# Minibinder design review: UPF0225 protein PAJ_1419

The target is UPF0225 protein PAJ_1419.

Target sequence: MSESCPCCSGKQYSLCCQPFVKGAEIPLSAEQLMRSRYCAYVKHDVNYLVSTWHPTRRDPALAGLLSESFAGTEWLSLNITQREPGRDDDESFVTFFARYRENGADRAMYERSRFLREDQRWYYVDGVTPAIGRNDRCPCGADKKYKKCCG

Starting minibinder: MKYYYFFDLYLIIRNYIKKNGFDKDNFYFKTKNFSFRAIPSDDKKYYYFKVKLGGTIFYIKVEK

Predicted complex (target, then binder):
């Protein structure tokens, strides 16, 4: 049975993120990297997560700490809300809204993430939380105000 | 003050709080190139942290 990709692209996992997570192919865009990193969280693949961090954002202790964070989190959905070019072709921004469940409570993470391409490989660098107004369209992708949906 | 998520760091810090509890008077974690320290706050919704990673300082808020 084919598995739908956890990243909510609408594609099968084997035709979307799996080739990147298992190392058969290299992401060609920041969005592909972002989606595949989300799937790595779902699949608990800490090595993919660490290897796709920008080298300046690594510490030897982070893999263990990140691996410990996998338990107790159920990822529910991912929505890419915006894609923006950076200073040049080697910088890109992807804004996403990821819903998850923790101890029976639904929560969300919202980030405008910065990616850099070095030696033909995209890396995750850091990000910031976008502002959301209560009356804004919900970043989850539903056609509802934020206050009436995920707010 | 501008706060931002760094997706991986947010999850690390949130899990650390879940395992160890939050100590408003002395919440600090440090390794070789990574550290985070609580910033005092009256906010009911968020914990606030100063985080160092490599030579870079980040400010992260973590939902309670």
């Amino acid at each position: 049975m084919s598995e739908s990709c956890p990243c909510c692209s609408g594609k099968q996992y084997s035709l979307c993120c799996q080739p990147f997570v298992k190392g058969a192919e290299i992401p060609l865009s920041a969005e592909q990297l972002m989606r595949s990193r989300y799937c790595a969280y779902v699949k608990h693949d800490v090595n993919y997560l660490v290897s796709t961090w920008h080298p300046t954002r690594r510490d030897p202790a982070l893999a263990g700490l990140l691996s410990e964070s996998f338990a107790g989190t159920e990822w529910l959905s991912l929505n890419i809300t915006q894609r923006e070019p950076g200073r040049d072709d080697d910088e890109s921004f992807v804004t996403f809204f990821a819903r998850y469940r923790e101890n029976g409570a639904d929560r969300a993470m919202y980030e405008r993430s910065r990616f850099l391409r070095e030696d033909q490989r995209w890396y995750y660098v850091d990000g910031v939380t976008p502002a959301i107004g209560r009356n804004d369209r919900c970043p989850c992708g539903a056609d509802k105000k934020y206050k009436k949906c995920c707010g | 003050m501008k706060y931002y998520y760094f997706f991986d760091l947010y999850l690390i810090i949130r899990n650390y709080i879940k395992k160890n509890g939050f100590d408003k008077d002395n919440f600090y974690f440090k390794t070789k190139n990574f550290s985070f320290r609580a910033i005092p706050s009256d906010d009911k919704k968020y914990y606030y942290f100063k985080v160092k990673l490599g030579g870079t300082i980040f400010y992260i808020k973590v939902e309670k």

Every structure and every judgment about binding here comes from computation, not from experiment.

## The binder helix and the target's aromatic patch

Trial 1 changes the binder's phenylalanine 7 to proline. At the start of the helix, Phe7 lies against target Tyr41, Trp75, Phe96, Met109 and Tyr124, and its backbone hydrogen-bonds to Glu111 and Tyr124. The modelled interaction gets weaker, so the starting design remains the parent, the best design so far and the base for the next edit. Proline touches only Tyr41 and Met109, and the backbone bonds disappear. It has no amide hydrogen to donate and restricts the backbone, which probably spoils this anchoring.

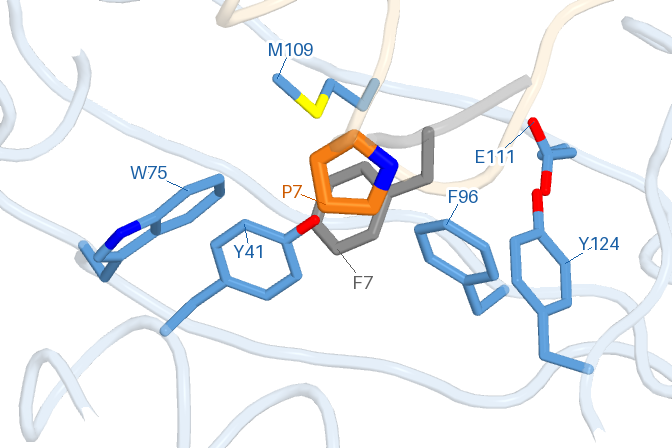
Phenylalanine 7 to proline, with the old side chain in gray, the new one in orange, and target residues including Tyr41, Glu111 and Tyr124 in blue. In every panel, a dashed line is a polar contact in that particular model; the text follows the consensus of the predictions, so the two can differ.

Trial 2 changes leucine 11 to methionine, one helical turn along, where the leucine contacts target Tyr41, Trp75 and Met109. The modelled interaction gets stronger, and this design becomes the parent. Met11 keeps Tyr41 and Trp75 but leaves Met109. Binder Ile12 gains target Leu62, while binder Thr31 and Asn33 let go of target Asp59. A flexible, unbranched side chain may let the helix settle better against the aromatic rings, though the contacts show no obvious net gain.

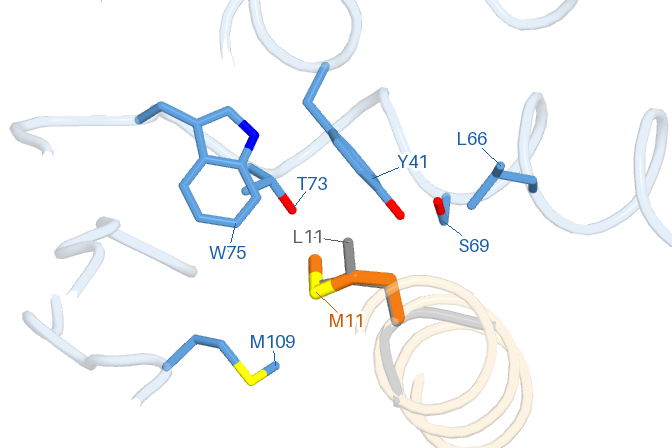
Leucine 11 to methionine, with target Tyr41, Thr73, Trp75 and Met109.

In trial 3 the edit is tyrosine 10 to glutamate, at a helix position that rests on target Met109. The result is a weaker modelled interaction, and the edit is dropped. Glu10 still reaches Met109, but binder Lys18 loses its close contact with target Glu102, and binder Glu63 loses its salt bridge to target Arg107. A carboxylate is probably a poorer partner for methionine than a ring is, and it may disturb the nearby charge pairs.

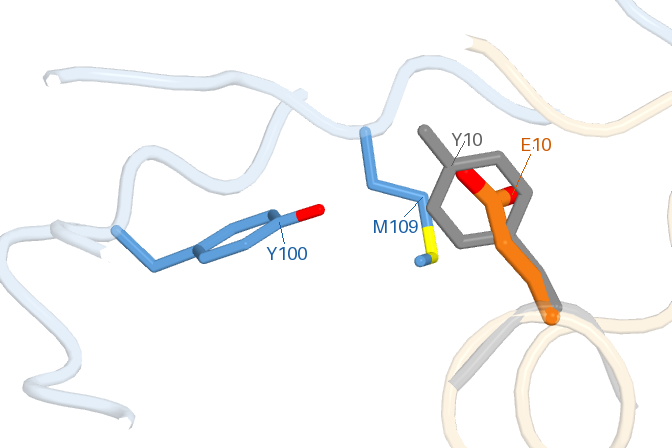
Tyrosine 10 to glutamate, beside target Tyr100 and Met109.

Trial 4 changes phenylalanine 7 to valine, replacing the ring that sits among target Tyr41, Trp75, Phe96, Met109 and Tyr124. The modelled interaction is about the same, and the parent stays. Valine touches only Met109 and Tyr124 but preserves the backbone hydrogen bonds to Glu111 and Tyr124. Binder Tyr4 picks up target Asp126, and binder Met11 picks up Met109. Set beside proline, this suggests that the backbone bonds matter more here than the large ring.

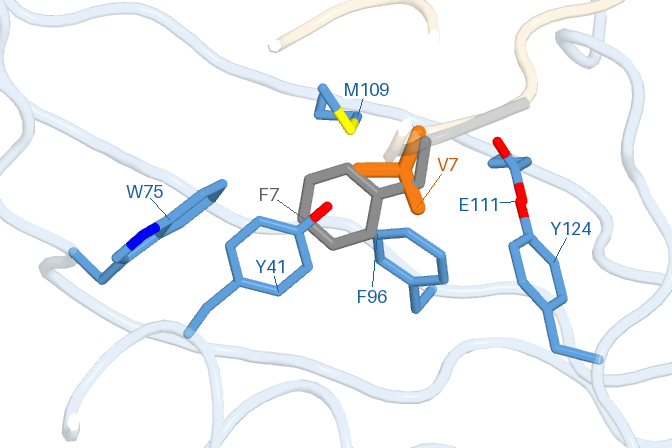
Phenylalanine 7 to valine, among target Tyr41, Trp75, Phe96, Met109, Glu111 and Tyr124.

## The target's Arg57 loop and the binder's N-terminus

Trial 5 changes glycine 54 to isoleucine in a binder loop, where the glycine has no lasting contact with the target. The modelled interaction strengthens, and the edit is carried forward alongside Met11. Ile54 lies against target Arg57, Arg58 and Asp59. Although these residues are charged, the carbon portions of their side chains offer nonpolar surface, and covering it probably accounts for the gain.

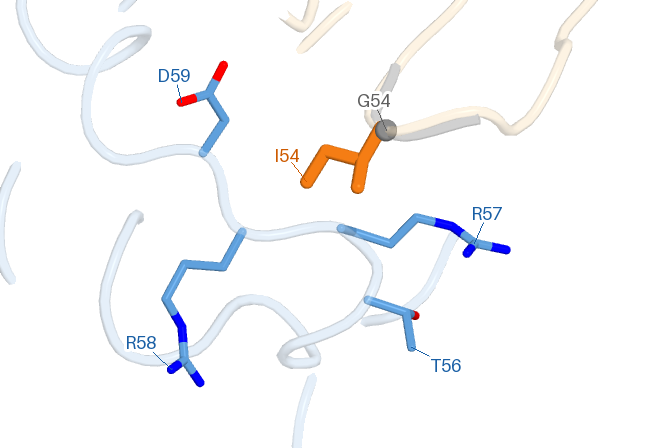
Glycine 54 to isoleucine, next to target Thr56, Arg57, Arg58 and Asp59.

Trial 6 changes methionine 1 to glutamine at the binder's N-terminus, a position that does not engage the target. The modelled interaction is essentially unchanged, so the parent keeps Met1. Glutamine finds no partner either, which fits a position outside the interface.

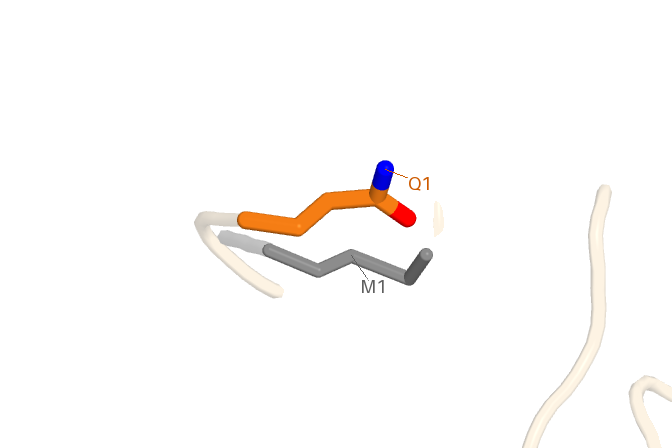
Methionine 1 to glutamine, with no target residue near enough to draw.

Trial 7 changes phenylalanine 58 to asparagine in the binder's fourth strand, where the ring meets target Arg57 and Asp126. This weakens the modelled interaction and is not kept. Asn58 has no stable contact, and the binder's N-terminal loop rearranges. Its backbone pairing with target Gly127 moves from Tyr5 to Tyr3, Tyr5 leaves target Met109, and Tyr4 trades target Val128 for Arg57. Binder Lys2 also approaches the like charge of target Arg114. These indirect shifts may explain the cost.

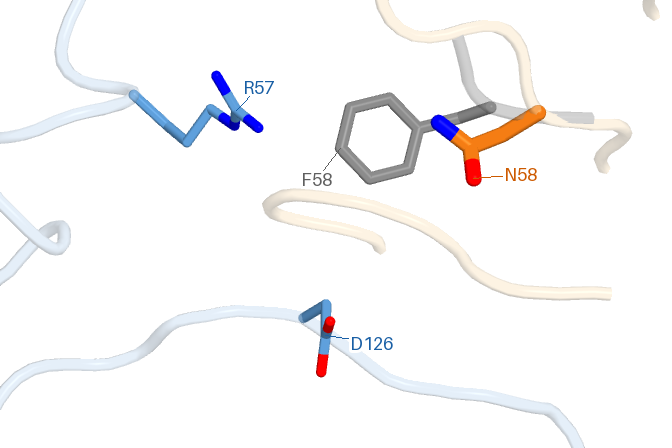
Phenylalanine 58 to asparagine, with target Arg57 and Asp126.

Trial 8 changes phenylalanine 58 to methionine, again removing the ring from target Arg57 and Asp126. The modelled interaction holds about level, and the parent is unchanged. Met58 also lacks a lasting contact, but the rest of the interface stays in place. The ring's direct contacts therefore seem dispensable if its replacement leaves the surroundings undisturbed.

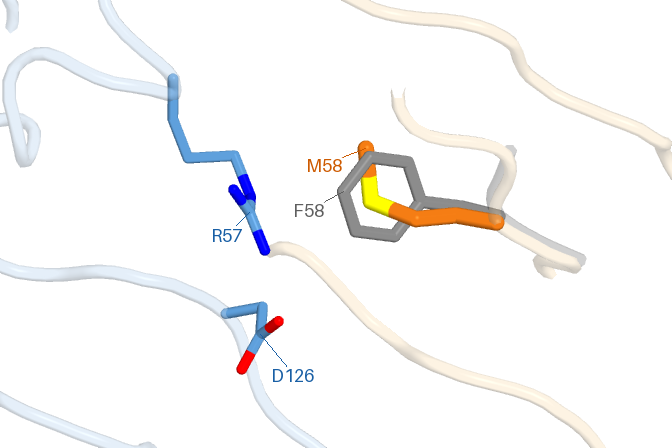
Phenylalanine 58 to methionine, with target Arg57 and Asp126.

Trial 9 changes phenylalanine 58 to leucine at the same spot against target Arg57 and Asp126. The modelled interaction gets much weaker, and Phe58 stays. Leucine only grazes Arg57, and binder Ile54 loses its hold on target Arg57, Arg58 and Asp59. New contacts from binder Met11 to target Thr73 and from binder Lys18 to the backbone of target Gly72 do not compensate. Hydrophobicity alone is evidently not enough. Phenylalanine and methionine may support the neighboring binder loops in a way that the shorter leucine and asparagine cannot.

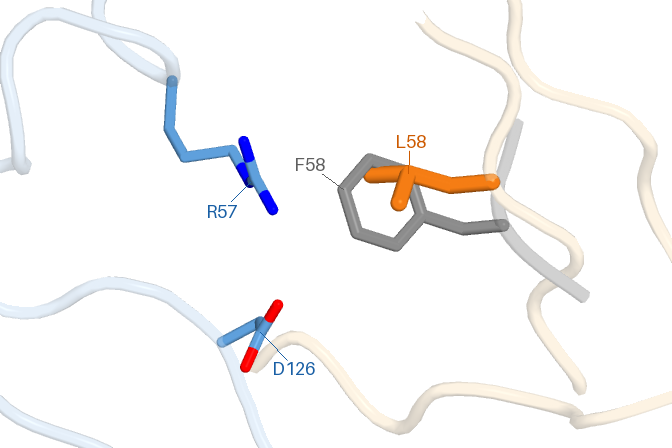
Phenylalanine 58 to leucine, with target Arg57 and Asp126.

Trial 10 changes leucine 53 to alanine in the binder's third strand, where the leucine leans on target Arg57. A much weaker modelled interaction follows, and the edit is discarded. Alanine does not reach the target, binder Ile54 loses target Asp59, and binder Phe34 loses target Leu65. Binder Thr31 and Asn33 regain Asp59 without rescuing the design. The bulk of Leu53 probably seats this whole side of the binder.

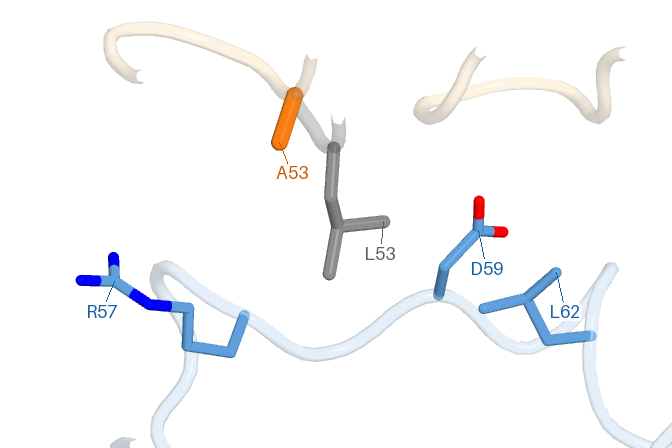
Leucine 53 to alanine, with target Arg57, Asp59 and Leu62.

## The target strands around Met109 and Gly127

Trial 11 changes tyrosine 10 to aspartate, taking the binder's ring off target Met109. The modelled interaction weakens, so the parent retains Tyr10. Aspartate still touches Met109, but binder Arg14 loses its salt bridge to target Glu102 and its contact with Arg107. Both acidic replacements thus disturb neighboring charge pairs, although neither separates the effect of adding a charge from that of losing the ring.

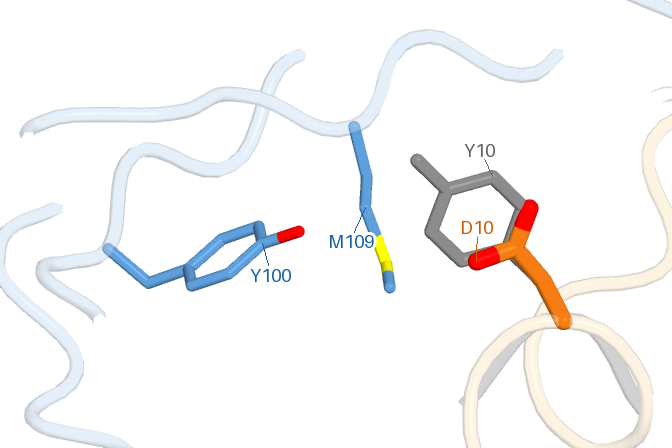
Tyrosine 10 to aspartate, beside target Tyr100 and Met109.

Trial 12 changes phenylalanine 6 to tyrosine just before the binder helix, where the ring contacts target Arg57, Tyr124, Val125 and Asp126. There is no clear change in the modelled interaction, and Phe6 remains. Tyrosine keeps those partners and adds a hydrogen bond to the Val125 backbone, while binder Phe58 loses Asp126. The new bond may only repay that loss and the cost of taking a hydroxyl out of water.

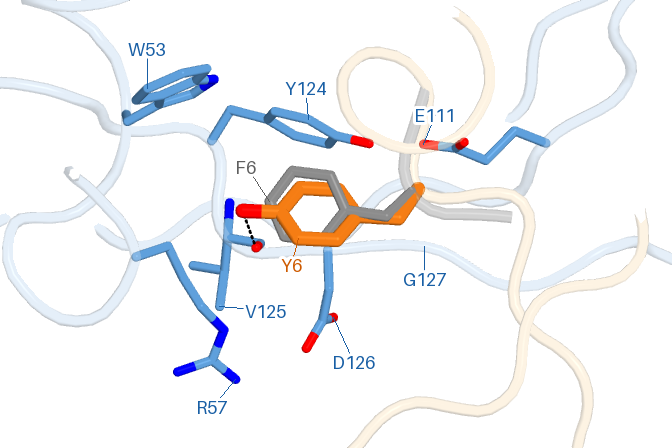
Phenylalanine 6 to tyrosine, among target Arg57, Tyr124, Val125 and Asp126.

Trial 13 changes tyrosine 5 to serine in the same binder loop. Tyr5 touches target Met109, Glu111 and Thr129 and pairs its backbone with that of Gly127. The modelled interaction gets stronger, and Ser5 joins Met11 and Ile54 in the parent. Serine gives up Met109 and Thr129 but hydrogen-bonds to Glu111 and keeps the Gly127 pairing, which the backbone of binder Phe6 now joins. A small polar residue probably lets the loop lie more snugly along the target strand.

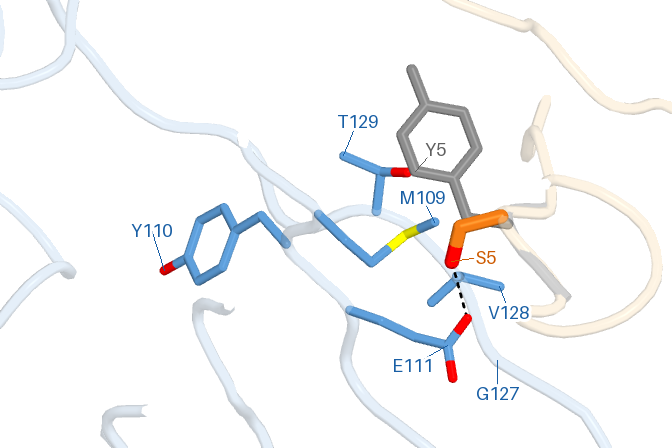
Tyrosine 5 to serine, with target Met109, Glu111, Gly127 and Thr129.

## Polar contacts along the binder helix

Trial 14 changes methionine 11 to arginine. In this parent, the methionine contacts target Tyr41, Thr73 and Trp75. The modelled interaction comes out about equal, and Met11 stays. Arginine lies against Tyr41, Trp75 and Tyr100 and hydrogen-bonds to Thr73 and Tyr100. Its long, unbranched stem seems to stand in for methionine, while the new bonds may just offset partial burial of its charge.

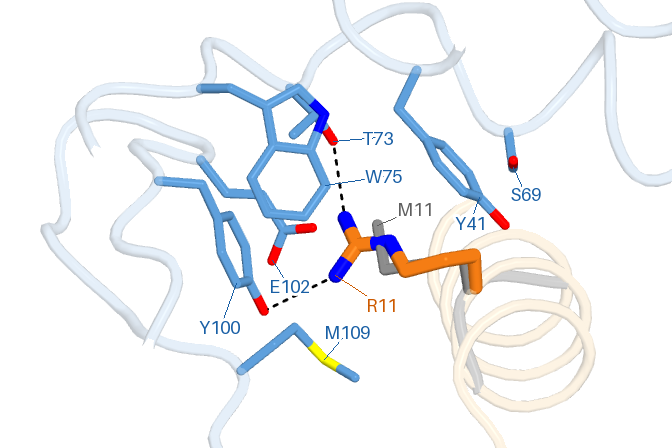
Methionine 11 to arginine, among target Tyr41, Thr73, Trp75 and Tyr100.

Trial 15 changes aspartate 8 to serine. Binder Asp8 forms a salt bridge with target Arg37, hydrogen-bonds to Tyr41 and Trp53, and sits against Trp53 and Leu66. The modelled interaction becomes weaker, and the edit is left behind. Serine hydrogen-bonds to Arg37 and Tyr41 and still touches Trp53, which binder Phe6 and Leu9 now also reach. However, the salt bridge and the Trp53 hydrogen bond are gone, binder Met11 leaves Tyr41, and binder Phe58 leaves target Asp126. A neutral hydroxyl apparently does only part of the carboxylate's job.

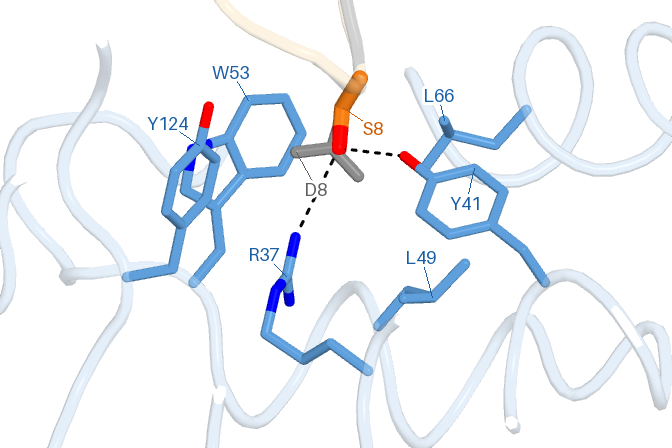
Aspartate 8 to serine, with target Arg37, Tyr41, Trp53 and Leu66.

Trial 16 changes arginine 14 to proline. Binder Arg14 makes a salt bridge to target Glu102 and lies alongside target Arg107 despite their like charges. The edit weakens the modelled interaction and is not adopted. Proline scarcely reaches Glu102. Farther away, binder Phe6 loses its backbone bonds to target Glu111 and Gly127, although binder Ser5 gains bonds to the backbone of Gly127 and Val128. Both the missing salt bridge and the strain of a proline within the helix could contribute.

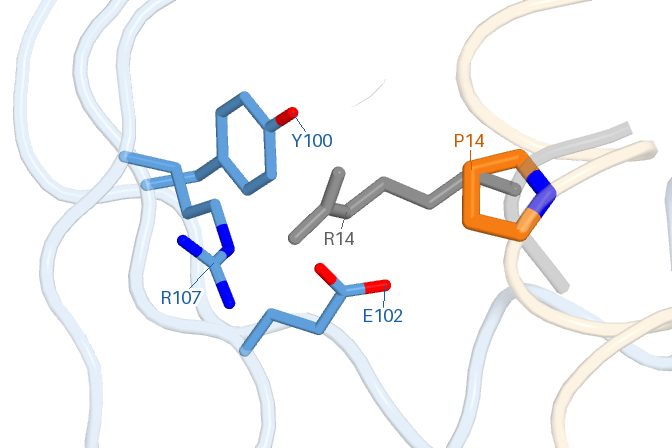
Arginine 14 to proline, with target Tyr100, Glu102 and Arg107.

Trial 17 changes aspartate 8 to arginine, replacing the binder carboxylate that links target Arg37, Tyr41 and Trp53. The modelled interaction is far weaker, and the parent keeps Asp8. Arginine touches Trp53 and Leu66 and bonds to the backbone of target Arg57, but makes none of the original polar links. Binder Phe6, Met11 and Phe58 also lose contacts, while binder Tyr10 gains a hydrogen bond to target Tyr100. The order of aspartate, then serine, then arginine suggests that the site beside Arg37 prefers a compact negative group.

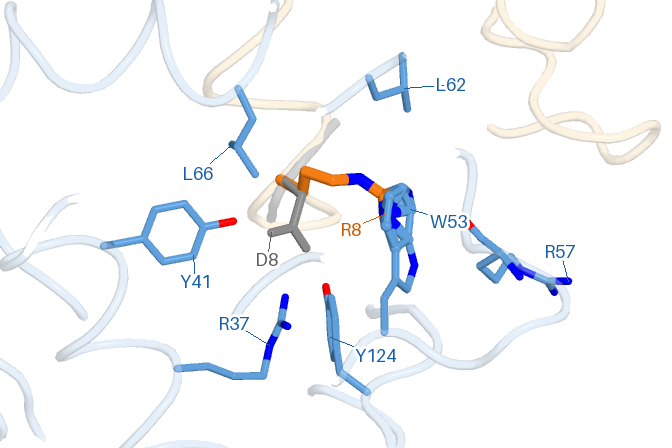
Aspartate 8 to arginine, with target Arg37, Tyr41, Trp53, Arg57 and Leu66.

Trial 18 changes asparagine 15 to aspartate, farther along the helix, where the asparagine touches target Ser69. The modelled interaction stays much as it was, and so the edit is not carried forward. Aspartate keeps the Ser69 contact and brings its charge near target Glu68. Any repulsion seems mild, perhaps because water screens it.

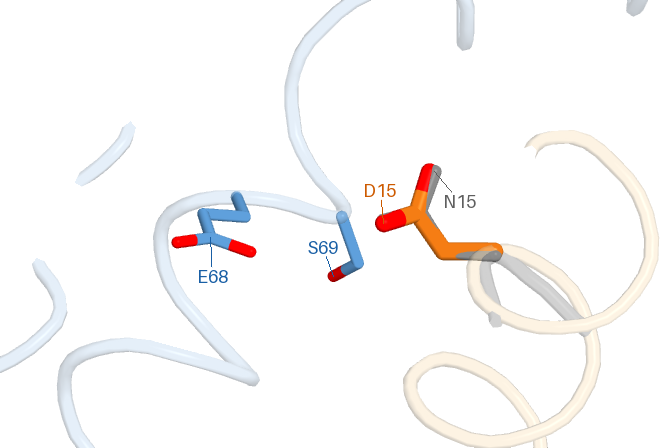
Asparagine 15 to aspartate, beside target Glu68 and Ser69.

## The whole interface

The best design is the one from trial 13, which combines leucine 11 to methionine, glycine 54 to isoleucine and tyrosine 5 to serine. Its modelled interaction is much stronger than that of the starting design, and its interface is predicted with confidence.

Final design: MKYYSFFDLYMIIRNYIKKNGFDKDNFYFKTKNFSFRAIPSDDKKYYYFKVKLIGTIFYIKVEK

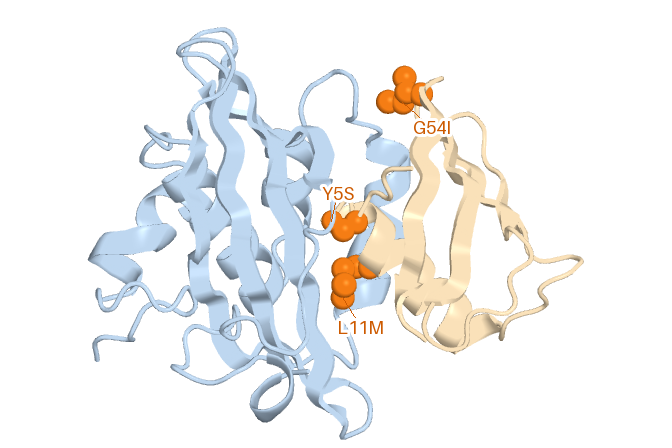
The final complex, with the target in pale blue, the binder in pale orange and the side chains that differ from the start as orange spheres.

The predictions favor a binder anchored by hydrogen bonds where its N-terminal loop enters the helix. Serine is preferred to tyrosine at binder position 5, and the backbone of positions 5 to 7 should stay free to bond with target Glu111, Tyr124 and Gly127. Position 6 accepts phenylalanine or tyrosine, and position 7 phenylalanine or valine. Along the helix, the models favor aspartate at 8 facing target Arg37, tyrosine at 10 on target Met109, a long unbranched side chain at 11 against target Tyr41 and Trp75, and arginine at 14 near target Glu102.

At the target's Arg57 loop, the predictions favor nonpolar bulk of a particular shape: leucine at binder position 53, isoleucine at 54, and phenylalanine or methionine at 58. Positions 1 and 15 tolerate the edits tried. The models disfavor proline at 7 or 14, an acid at 10, serine at 8 and asparagine at 58, and they penalize arginine at 8, alanine at 53 and leucine at 58 most heavily.